Notes on a nanobody against a DUF732 domain-containing protein

Target, a DUF732 domain-containing protein from Nostocales (possibly a single domain of it): MNKKQLWATALTTPIFALSVLASLTQPSTASSLNIACNTNASTPTVIATVTEDRTAKNITILNFLSQYFSPEDAVQNCQKTAKVLQHLYNTNYANYLTNDKLNSQPVVCAVERRGIDCNHDSAQILFTLNPTANSSQALYEMLGSDFKQAQPPDARTVSRIYSEIKPRKSWWFF

Starting binder, a 114-residue nanobody (VHH): QVQLVETGGGLVQPGGSLRLSCTASGFDFSLFTMTWYRQAPGKQRELVAVINDNGSITNYTDSVRGRFTISRDNTKNMVYLQMNSLKPEDTAVYYCNVPFSSSWGQGTQVTVSS

Modelled complex:
Amino acid sequence: MNKKQLWATALTTPIFALSVLASLTQPSTASSLNIACNTNASTPTVIATVTEDRTAKNITILNFLSQYFSPEDAVQNCQKTAKVLQHLYNTNYANYLTNDKLNSQPVVCAVERRGIDCNHDSAQILFTLNPTANSSQALYEMLGSDFKQAQPPDARTVSRIYSEIKPRKSWWFF
Amino acid sequence: QVQLVETGGGLVQPGGSLRLSCTASGFDFSLFTMTWYRQAPGKQRELVAVINDNGSITNYTDSVRGRFTISRDNTKNMVYLQMNSLKPEDTAVYYCNVPFSSSWGQGTQVTVSS
């Protein structure tokens, strides 16, 4: 189920290219992904830094907004979330962010697939929100622009949204 | 390199209590959600309880709510399941887990029988 292995074996060309494919098995692993909490601005921000050779691109994943967190909680949650997401990326487990309410506590978690909630055994709870917060609206507002759905959820309803955070080819300059 | 070791199972009469323990290593335990689940013979594995990184959020499957309590000690890298008012239906092998691991421990057998 890993599409990368299909690329290595599925690239078929005219008869002569089969021998060339066997001799050109040089994988490119010069790229790297670093997840960190940036506290230089007033809003702590979880940033993915994607590096290929000498070129770097920053992708904002989450902004820990003051409307949802005290200054201290924003920094703590940003730092913990960055460390957890780094680990989930390293283990190929960082697929979706979603919102839920567990025992009346609004939460955001990382999950393996769409349709899974934060009470699932594959869910990693990342942080809690103020009990009065609408968790889907909060997650939507906190997400970096590359991860937002086109329309915000209705702020007057409780809903669940999913944001795919799995690395994609469009993250890389290649 | 995730290692999860479950202990504390045993044979107990209906209405009795047991405390399960899970020792975790190979990852930064204090950052991650931990779970307990169980598998009875011939049945699918089911979630029992969930606890977040600092223990402020817990949740349970309906059949154990009010009888079981999940807790953790981040200084010892341990997660616990206190099981009270045990029923024959609670008979299973119990496992702890961390969401990103596909590796399972050996589990610990709980048998509730008169």

The site combines a helical stretch of the target (Lys80 to Thr91) and the following Tyr93 with strand and loop residues around Leu102 to Val107 and Asn119 to Thr128. All three of the binder's CDR loops and part of its framework meet this surface. Residues are numbered sequentially along each chain, not by an antibody scheme.

Every structure and outcome here is a model's prediction, and none has been checked by experiment. Each mutant is made from, and compared with, the best design so far, called the reference.

Mutant 1. Thr33 to Tyr, in CDR1. The binder's Thr33 rests against target Gln124, hydrogen-bonds to it through its own backbone, and also bonds to the backbone of target Ile125. Once Tyr is introduced, the predicted interaction weakens greatly. The model cannot place the binder reliably, so there are no new contacts to read. A large aromatic ring probably does not fit where a small polar side chain approaches the target's main chain. The starting design remains the reference.

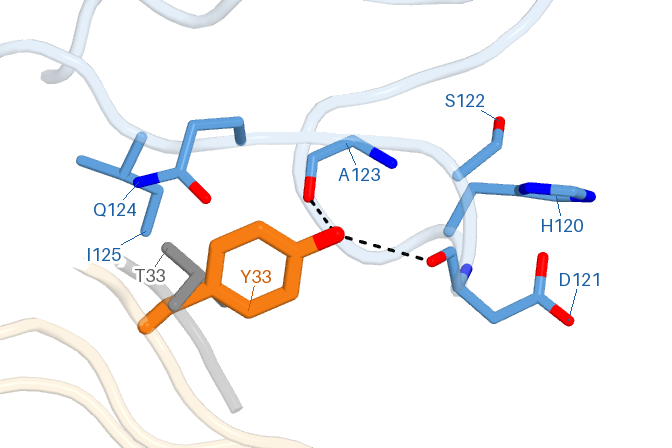
Thr33 to Tyr beside target Ala123, Gln124 and Ile125, with the old side chain in gray, the new one in orange and target residues in blue. Here and below, any dashes link polar atoms that lie close in one sampled model; some don't hold up in repeat predictions, and the text doesn't count them.

Mutant 2. Pro99 to Arg, in CDR3. Pro99 lies against target Tyr93, Ser122 and Ala123, and its backbone hydrogen-bonds to Tyr93. Our model suggests that Arg hinders recognition of the target. It still touches Tyr93 and Ser122 and forms a salt bridge with target Glu112, but the hydrogen bond and the Ala123 contact are gone. The new charge pair apparently does not repay the loss of a compact fit. The mutation is dropped.

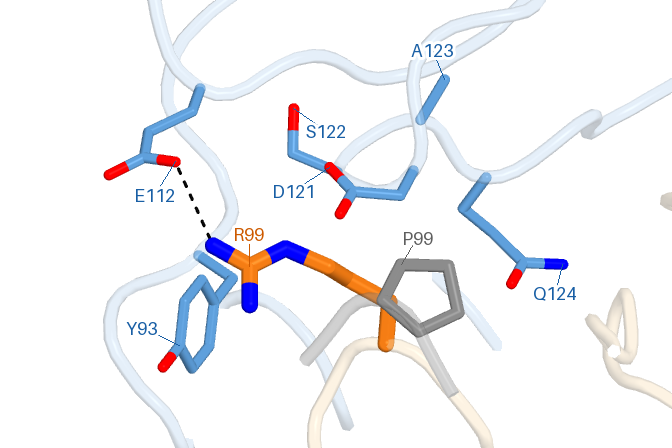
Pro99 to Arg, shown with target Tyr93, Glu112, Ser122 and Ala123.

Mutant 3. Phe100 to His, in CDR3. The Phe ring nestles against target His87, Leu88 and Tyr93. Relative to the reference, predicted binding deteriorates. His keeps Leu88 and Tyr93 but loses His87, and the backbone hydrogen bonds from binder Leu31 to target Gln124 and from binder Pro99 to target Tyr93 also disappear. A smaller, more polar ring likely covers this largely hydrophobic patch less well. Phe100 stays.

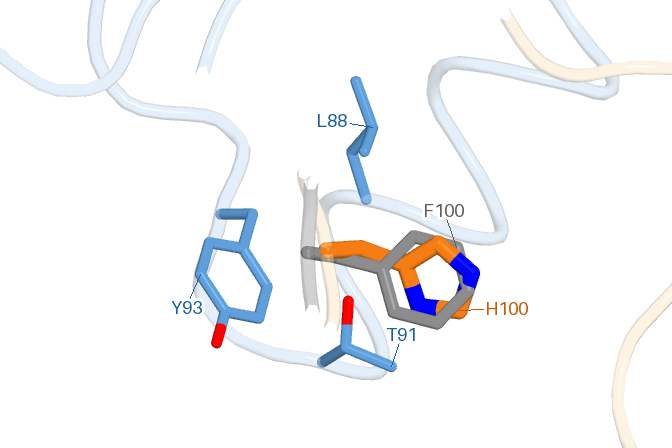
Phe100 to His, with the old binder laid onto the new pose, near target Leu88, Thr91 and Tyr93.

Mutant 4. Asp53 to Pro, in CDR2. Asp53 forms a salt bridge with target Lys80. In the computational screen, this mutation is predicted to weaken binding severely. Pro only grazes target Ile125, and binder Ile57 loses contact with target Thr128. Losing the negative charge is a likely cause, but proline also constrains the backbone and may reshape the loop; this mutant cannot separate the two effects. Asp53 is retained.

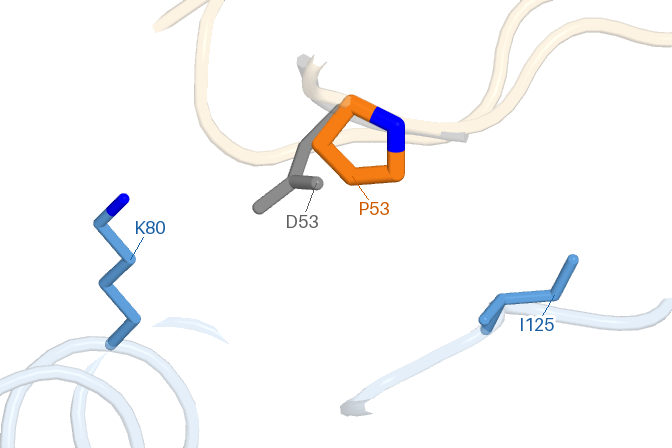
Asp53 to Pro, shown with target Lys80 and Ile125.

Mutant 5. Thr33 to Leu. The residue replaced is again the CDR1 threonine that bonds to target Gln124 and the Ile125 backbone. The computed verdict is that Leu strongly destabilizes binding. No trustworthy arrangement of the complex emerges. Leu is smaller than Tyr, but its side chain cannot hydrogen-bond, so it may leave polar groups on the target covered and without a partner. The reference is unchanged.

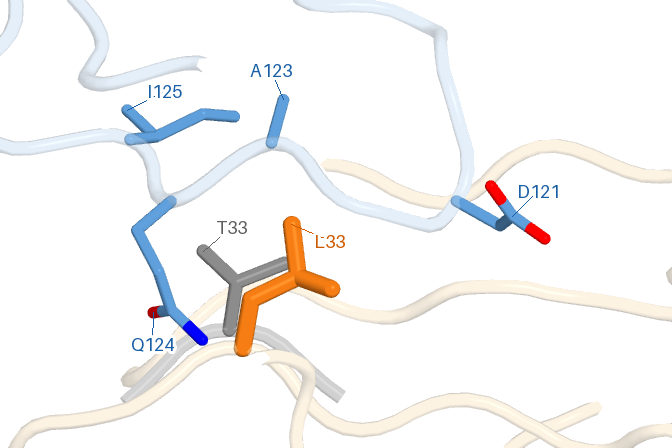
Thr33 to Leu, shown with target Asp121, Ala123, Gln124 and Ile125.

Mutant 6. Pro99 to Val. Pro99 contacts target Tyr93, Ser122 and Ala123, with a backbone hydrogen bond to Tyr93. The predicted affinity of the Val mutant, set against the reference, comes out ahead. Val preserves all of these interactions and adds contact with target Gln124. Its short, branched, nonpolar side chain seems to fill the space a little more fully without disturbing the backbone bond. This mutant becomes the reference, and Val99 is carried forward.

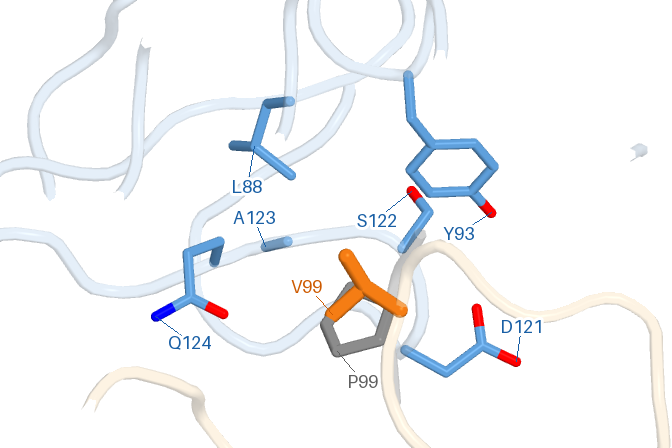
Pro99 to Val among target Tyr93, Ser122, Ala123 and Gln124.

Mutant 7. Ser102 to Met, in CDR3. The binder's Ser102 has no consistent contact with the target. With Met in place, the modelled interaction persists essentially unaltered. Met merely brushes target Lys4, Gln5 and Tyr93. Elsewhere, binder Leu47 trades target Asp121 for Asn119, binder Val99 eases away from target Tyr93, and binder Phe100 from target Leu88. The position appears too peripheral for a longer hydrophobic side chain to gain a firm hold. Ser102 stays.

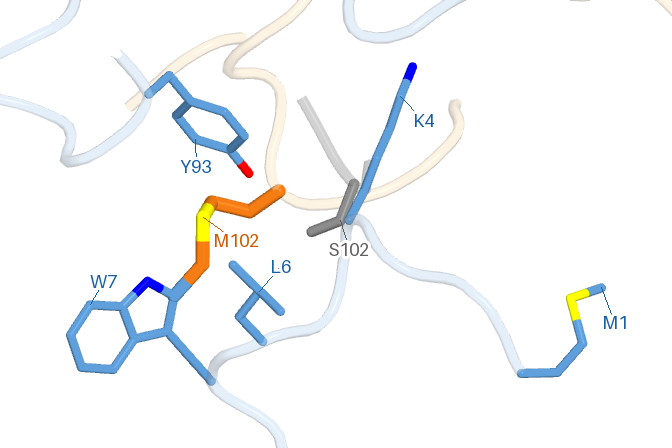
Ser102 to Met, shown with target Met1, Lys4, Leu6, Trp7 and Tyr93.

Mutant 8. Phe100 to Trp. Phe100 sits against target His87, Leu88 and Tyr93. Our model suggests that Trp makes little difference to recognition of the target. It touches the same residues, while neighbouring binder Val99 loses its close contact with Tyr93. Taken with the His result, this suggests that the patch suits a large hydrophobic ring but offers no reward for extra bulk beyond Phe. Trp is not adopted.

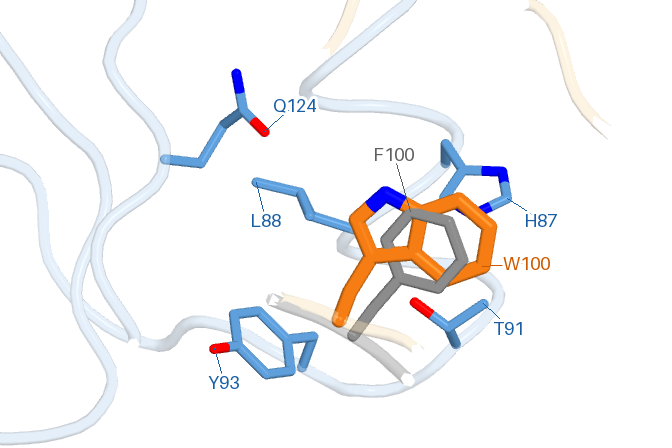
Phe100 to Trp, shown with target His87, Leu88, Thr91 and Tyr93.

Mutant 9. Ile57 to Lys, in CDR2. Ile57 is surrounded by target Leu102, Gln105, Ile125 and Thr128. Relative to the reference, predicted binding deteriorates sharply. The model no longer settles on a dependable complex. With Leu102 and Ile125 giving this surface a hydrophobic character, the likely problem is the cost of burying a charge where a branched hydrocarbon fitted. Ile57 is kept.

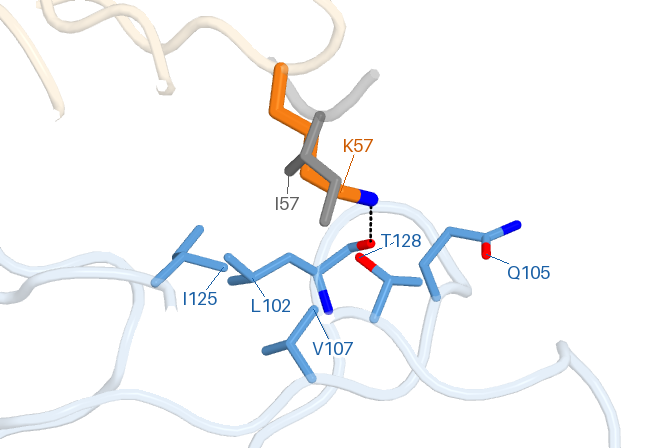
Ile57 to Lys among target Leu102, Gln105, Val107, Ile125 and Thr128.

Mutant 10. Asn59 to Gly, in CDR2. Asn59 hydrogen-bonds to target Asn119. The screen predicts that this mutation weakens binding by a wide margin. Gly has no side chain to make the bond and is left in only faint contact with Asn119. The amide pairing probably helps hold this edge of the interface, although glycine's flexibility could also loosen the binder's backbone. Asn59 remains.

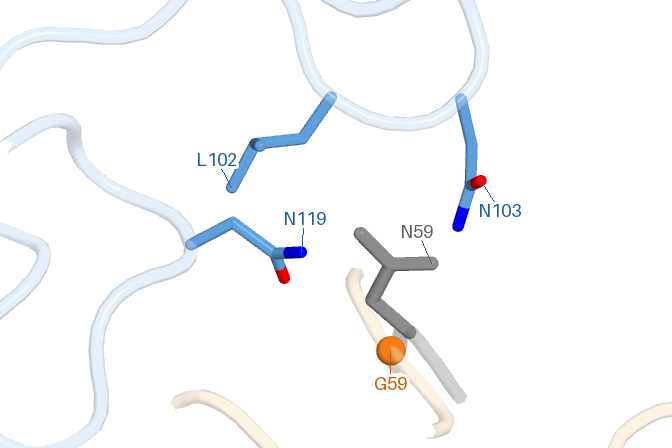
Asn59 to Gly, shown with target Leu102, Asn103 and Asn119.

Mutant 11. Thr58 to Ser, in CDR2. Thr58 hydrogen-bonds through its backbone to target Asn103. The computed verdict is roughly neutral for binding. Ser makes only marginal contact with Asn103, and the bond is no longer evident. Neither that bond nor the threonine methyl group seems to contribute much. With no gain, the reference keeps Thr58.

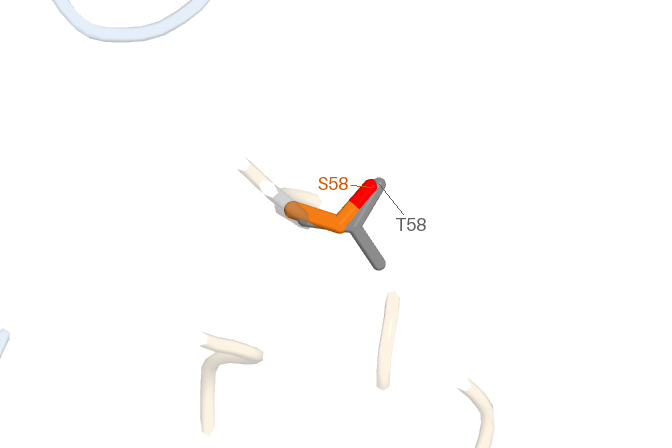
Thr58 to Ser, with no target residue close enough to be drawn.

Mutant 12. Thr33 to Ile. In the current reference, Thr33 still hydrogen-bonds to target Gln124 and to the Ile125 backbone. The predicted affinity of the Ile mutant comes out far behind. As with Tyr and Leu, the binder's placement becomes uncertain. Ile shares threonine's branching but has an ethyl group in place of the hydroxyl, which suggests that a similar shape is not enough without a polar group. The mutation is discarded.

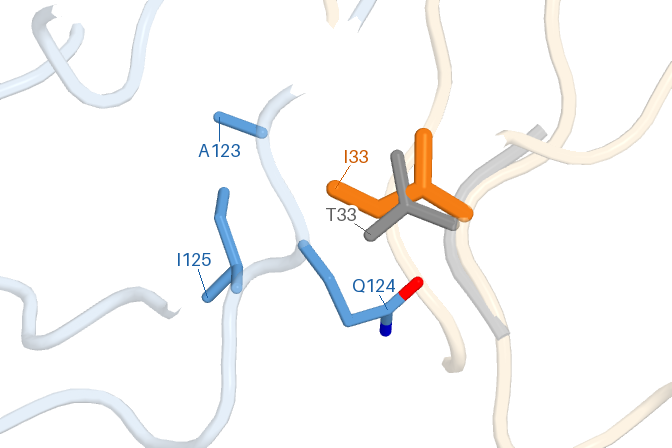
Thr33 to Ile, shown with target Ala123, Gln124 and Ile125.

Mutant 13. Val99 to Leu. Val99 touches target Tyr93, Ser122, Ala123 and Gln124, and its backbone bonds to Tyr93. Once Leu is introduced, the predicted interaction weakens. Leu reaches target Leu88 but gives up Ala123 and the hydrogen bond. Binder Phe100 loses its own contact with Leu88, while binder Asn59 moves closer against target Asn119. Arg lost the same bond and Ala123 contact, so longer side chains probably push CDR3 out of position here. Val99 stays.

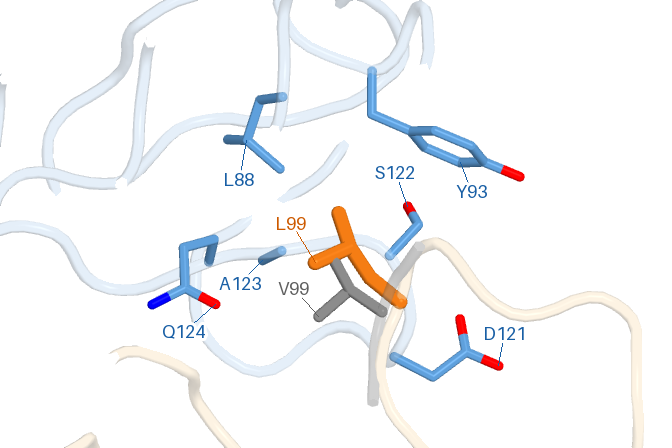
Val99 to Leu, shown with target Leu88, Tyr93, Ser122, Ala123 and Gln124.

Mutant 14. Thr33 to Asn. Thr33 bonds through its backbone to target Gln124 and through its side chain to the Ile125 backbone. Our model suggests that Asn enhances recognition of the target. It keeps the backbone bond to Gln124, rests against that residue, and replaces the Ile125 bond with side-chain hydrogen bonds to Gln124 and the backbone of target Ala123. Elsewhere, binder Tyr37 gains a hydrogen bond to target Asp121 and binder Leu31 meets target Lys80, while binder Ile57 lets go of target Thr128. Asn is close to Leu in size, so the difference likely lies in its amide, which can both donate and accept hydrogen bonds. This mutant, carrying Asn33 and Val99, becomes the reference.

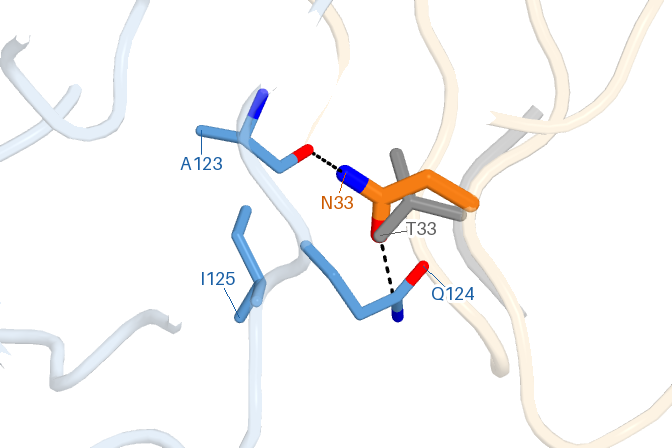
Thr33 to Asn, shown with target Ala123, Gln124 and Ile125.

Mutant 15. Thr35 to Arg, in CDR1. Thr35 is only in glancing contact with target Asp121. Relative to the reference, predicted binding deteriorates. Arg lies against Asp121 and hydrogen-bonds to the target backbone there and at Ala123, but forms no salt bridge. Binder Tyr37 loses both its bond and its contact with Asp121, and binder Phe100 loses target Leu88. The long side chain seems to displace interactions worth more than those it adds. Thr35 is retained.

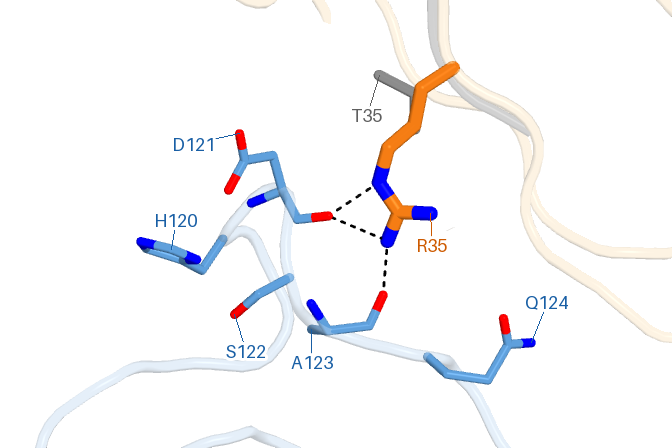
Thr35 to Arg, shown with target Asp121, Ser122, Ala123 and Gln124.

Mutant 16. Ser101 to Asn, in CDR3. Ser101 makes no lasting contact with the target. In the screen, this mutation is predicted to leave binding about the same. Asn finds no regular partner either, presumably because the position lies outside the interface. Ser101 stays.

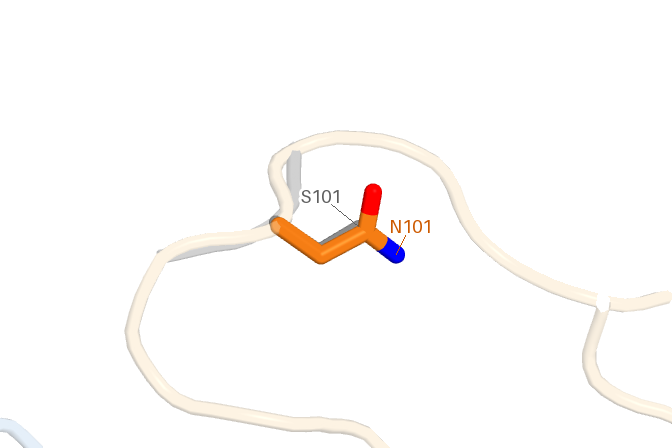
Ser101 to Asn, with no target residue near enough to be drawn.

The best design overall is mutant 14, which differs from the start by Thr33 to Asn and Pro99 to Val. Its predicted binding is far better than that of the starting design, and its interface is modelled with confidence.

Final binder: QVQLVETGGGLVQPGGSLRLSCTASGFDFSLFNMTWYRQAPGKQRELVAVINDNGSITNYTDSVRGRFTISRDNTKNMVYLQMNSLKPEDTAVYYCNVVFSSSWGQGTQVTVSS

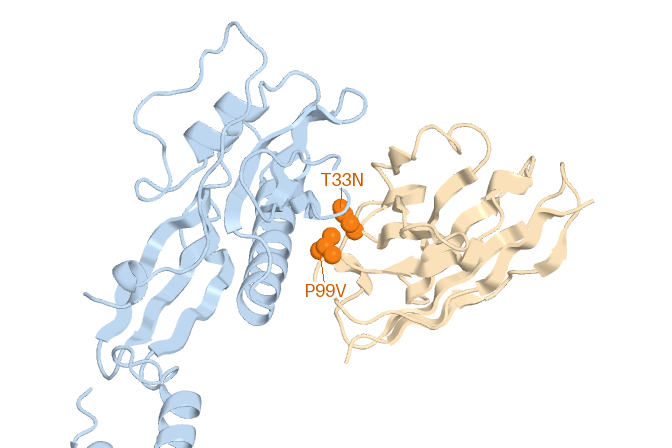
The whole final complex, with the target in pale blue, the binder in pale orange and the side chains that differ from the start as orange spheres.

For this target, the predictions favor a compact polar side chain at binder position 33, best of all Asn, bonding to target Ala123 and Gln124. In CDR3 they favor a short nonpolar residue at 99, with Val against target Tyr93 and Ser122, and a large hydrophobic ring at 100, Phe or Trp, over target His87, Leu88 and Tyr93. In CDR2 they favor keeping Asp53 opposite target Lys80, hydrophobic Ile57 against target Leu102 and Ile125, and Asn59 paired with target Asn119, though each was probed with only one drastic substitution. Binder Leu31, Phe32, Tyr37, Leu47 and Asn52 also contact the target but were never varied.

The predictions argue against bulky or nonpolar residues at binder position 33, long side chains at 99, His at 100, Pro at 53, Lys at 57, Gly at 59, and Arg at 35, where it appears to displace Tyr37 from target Asp121. Binder positions 58, 101 and 102 tolerate the changes tried but gain nothing from them. The predicted improvements come from modest changes at positions already in contact, while the long charged side chains that pick up new partners lose existing ones.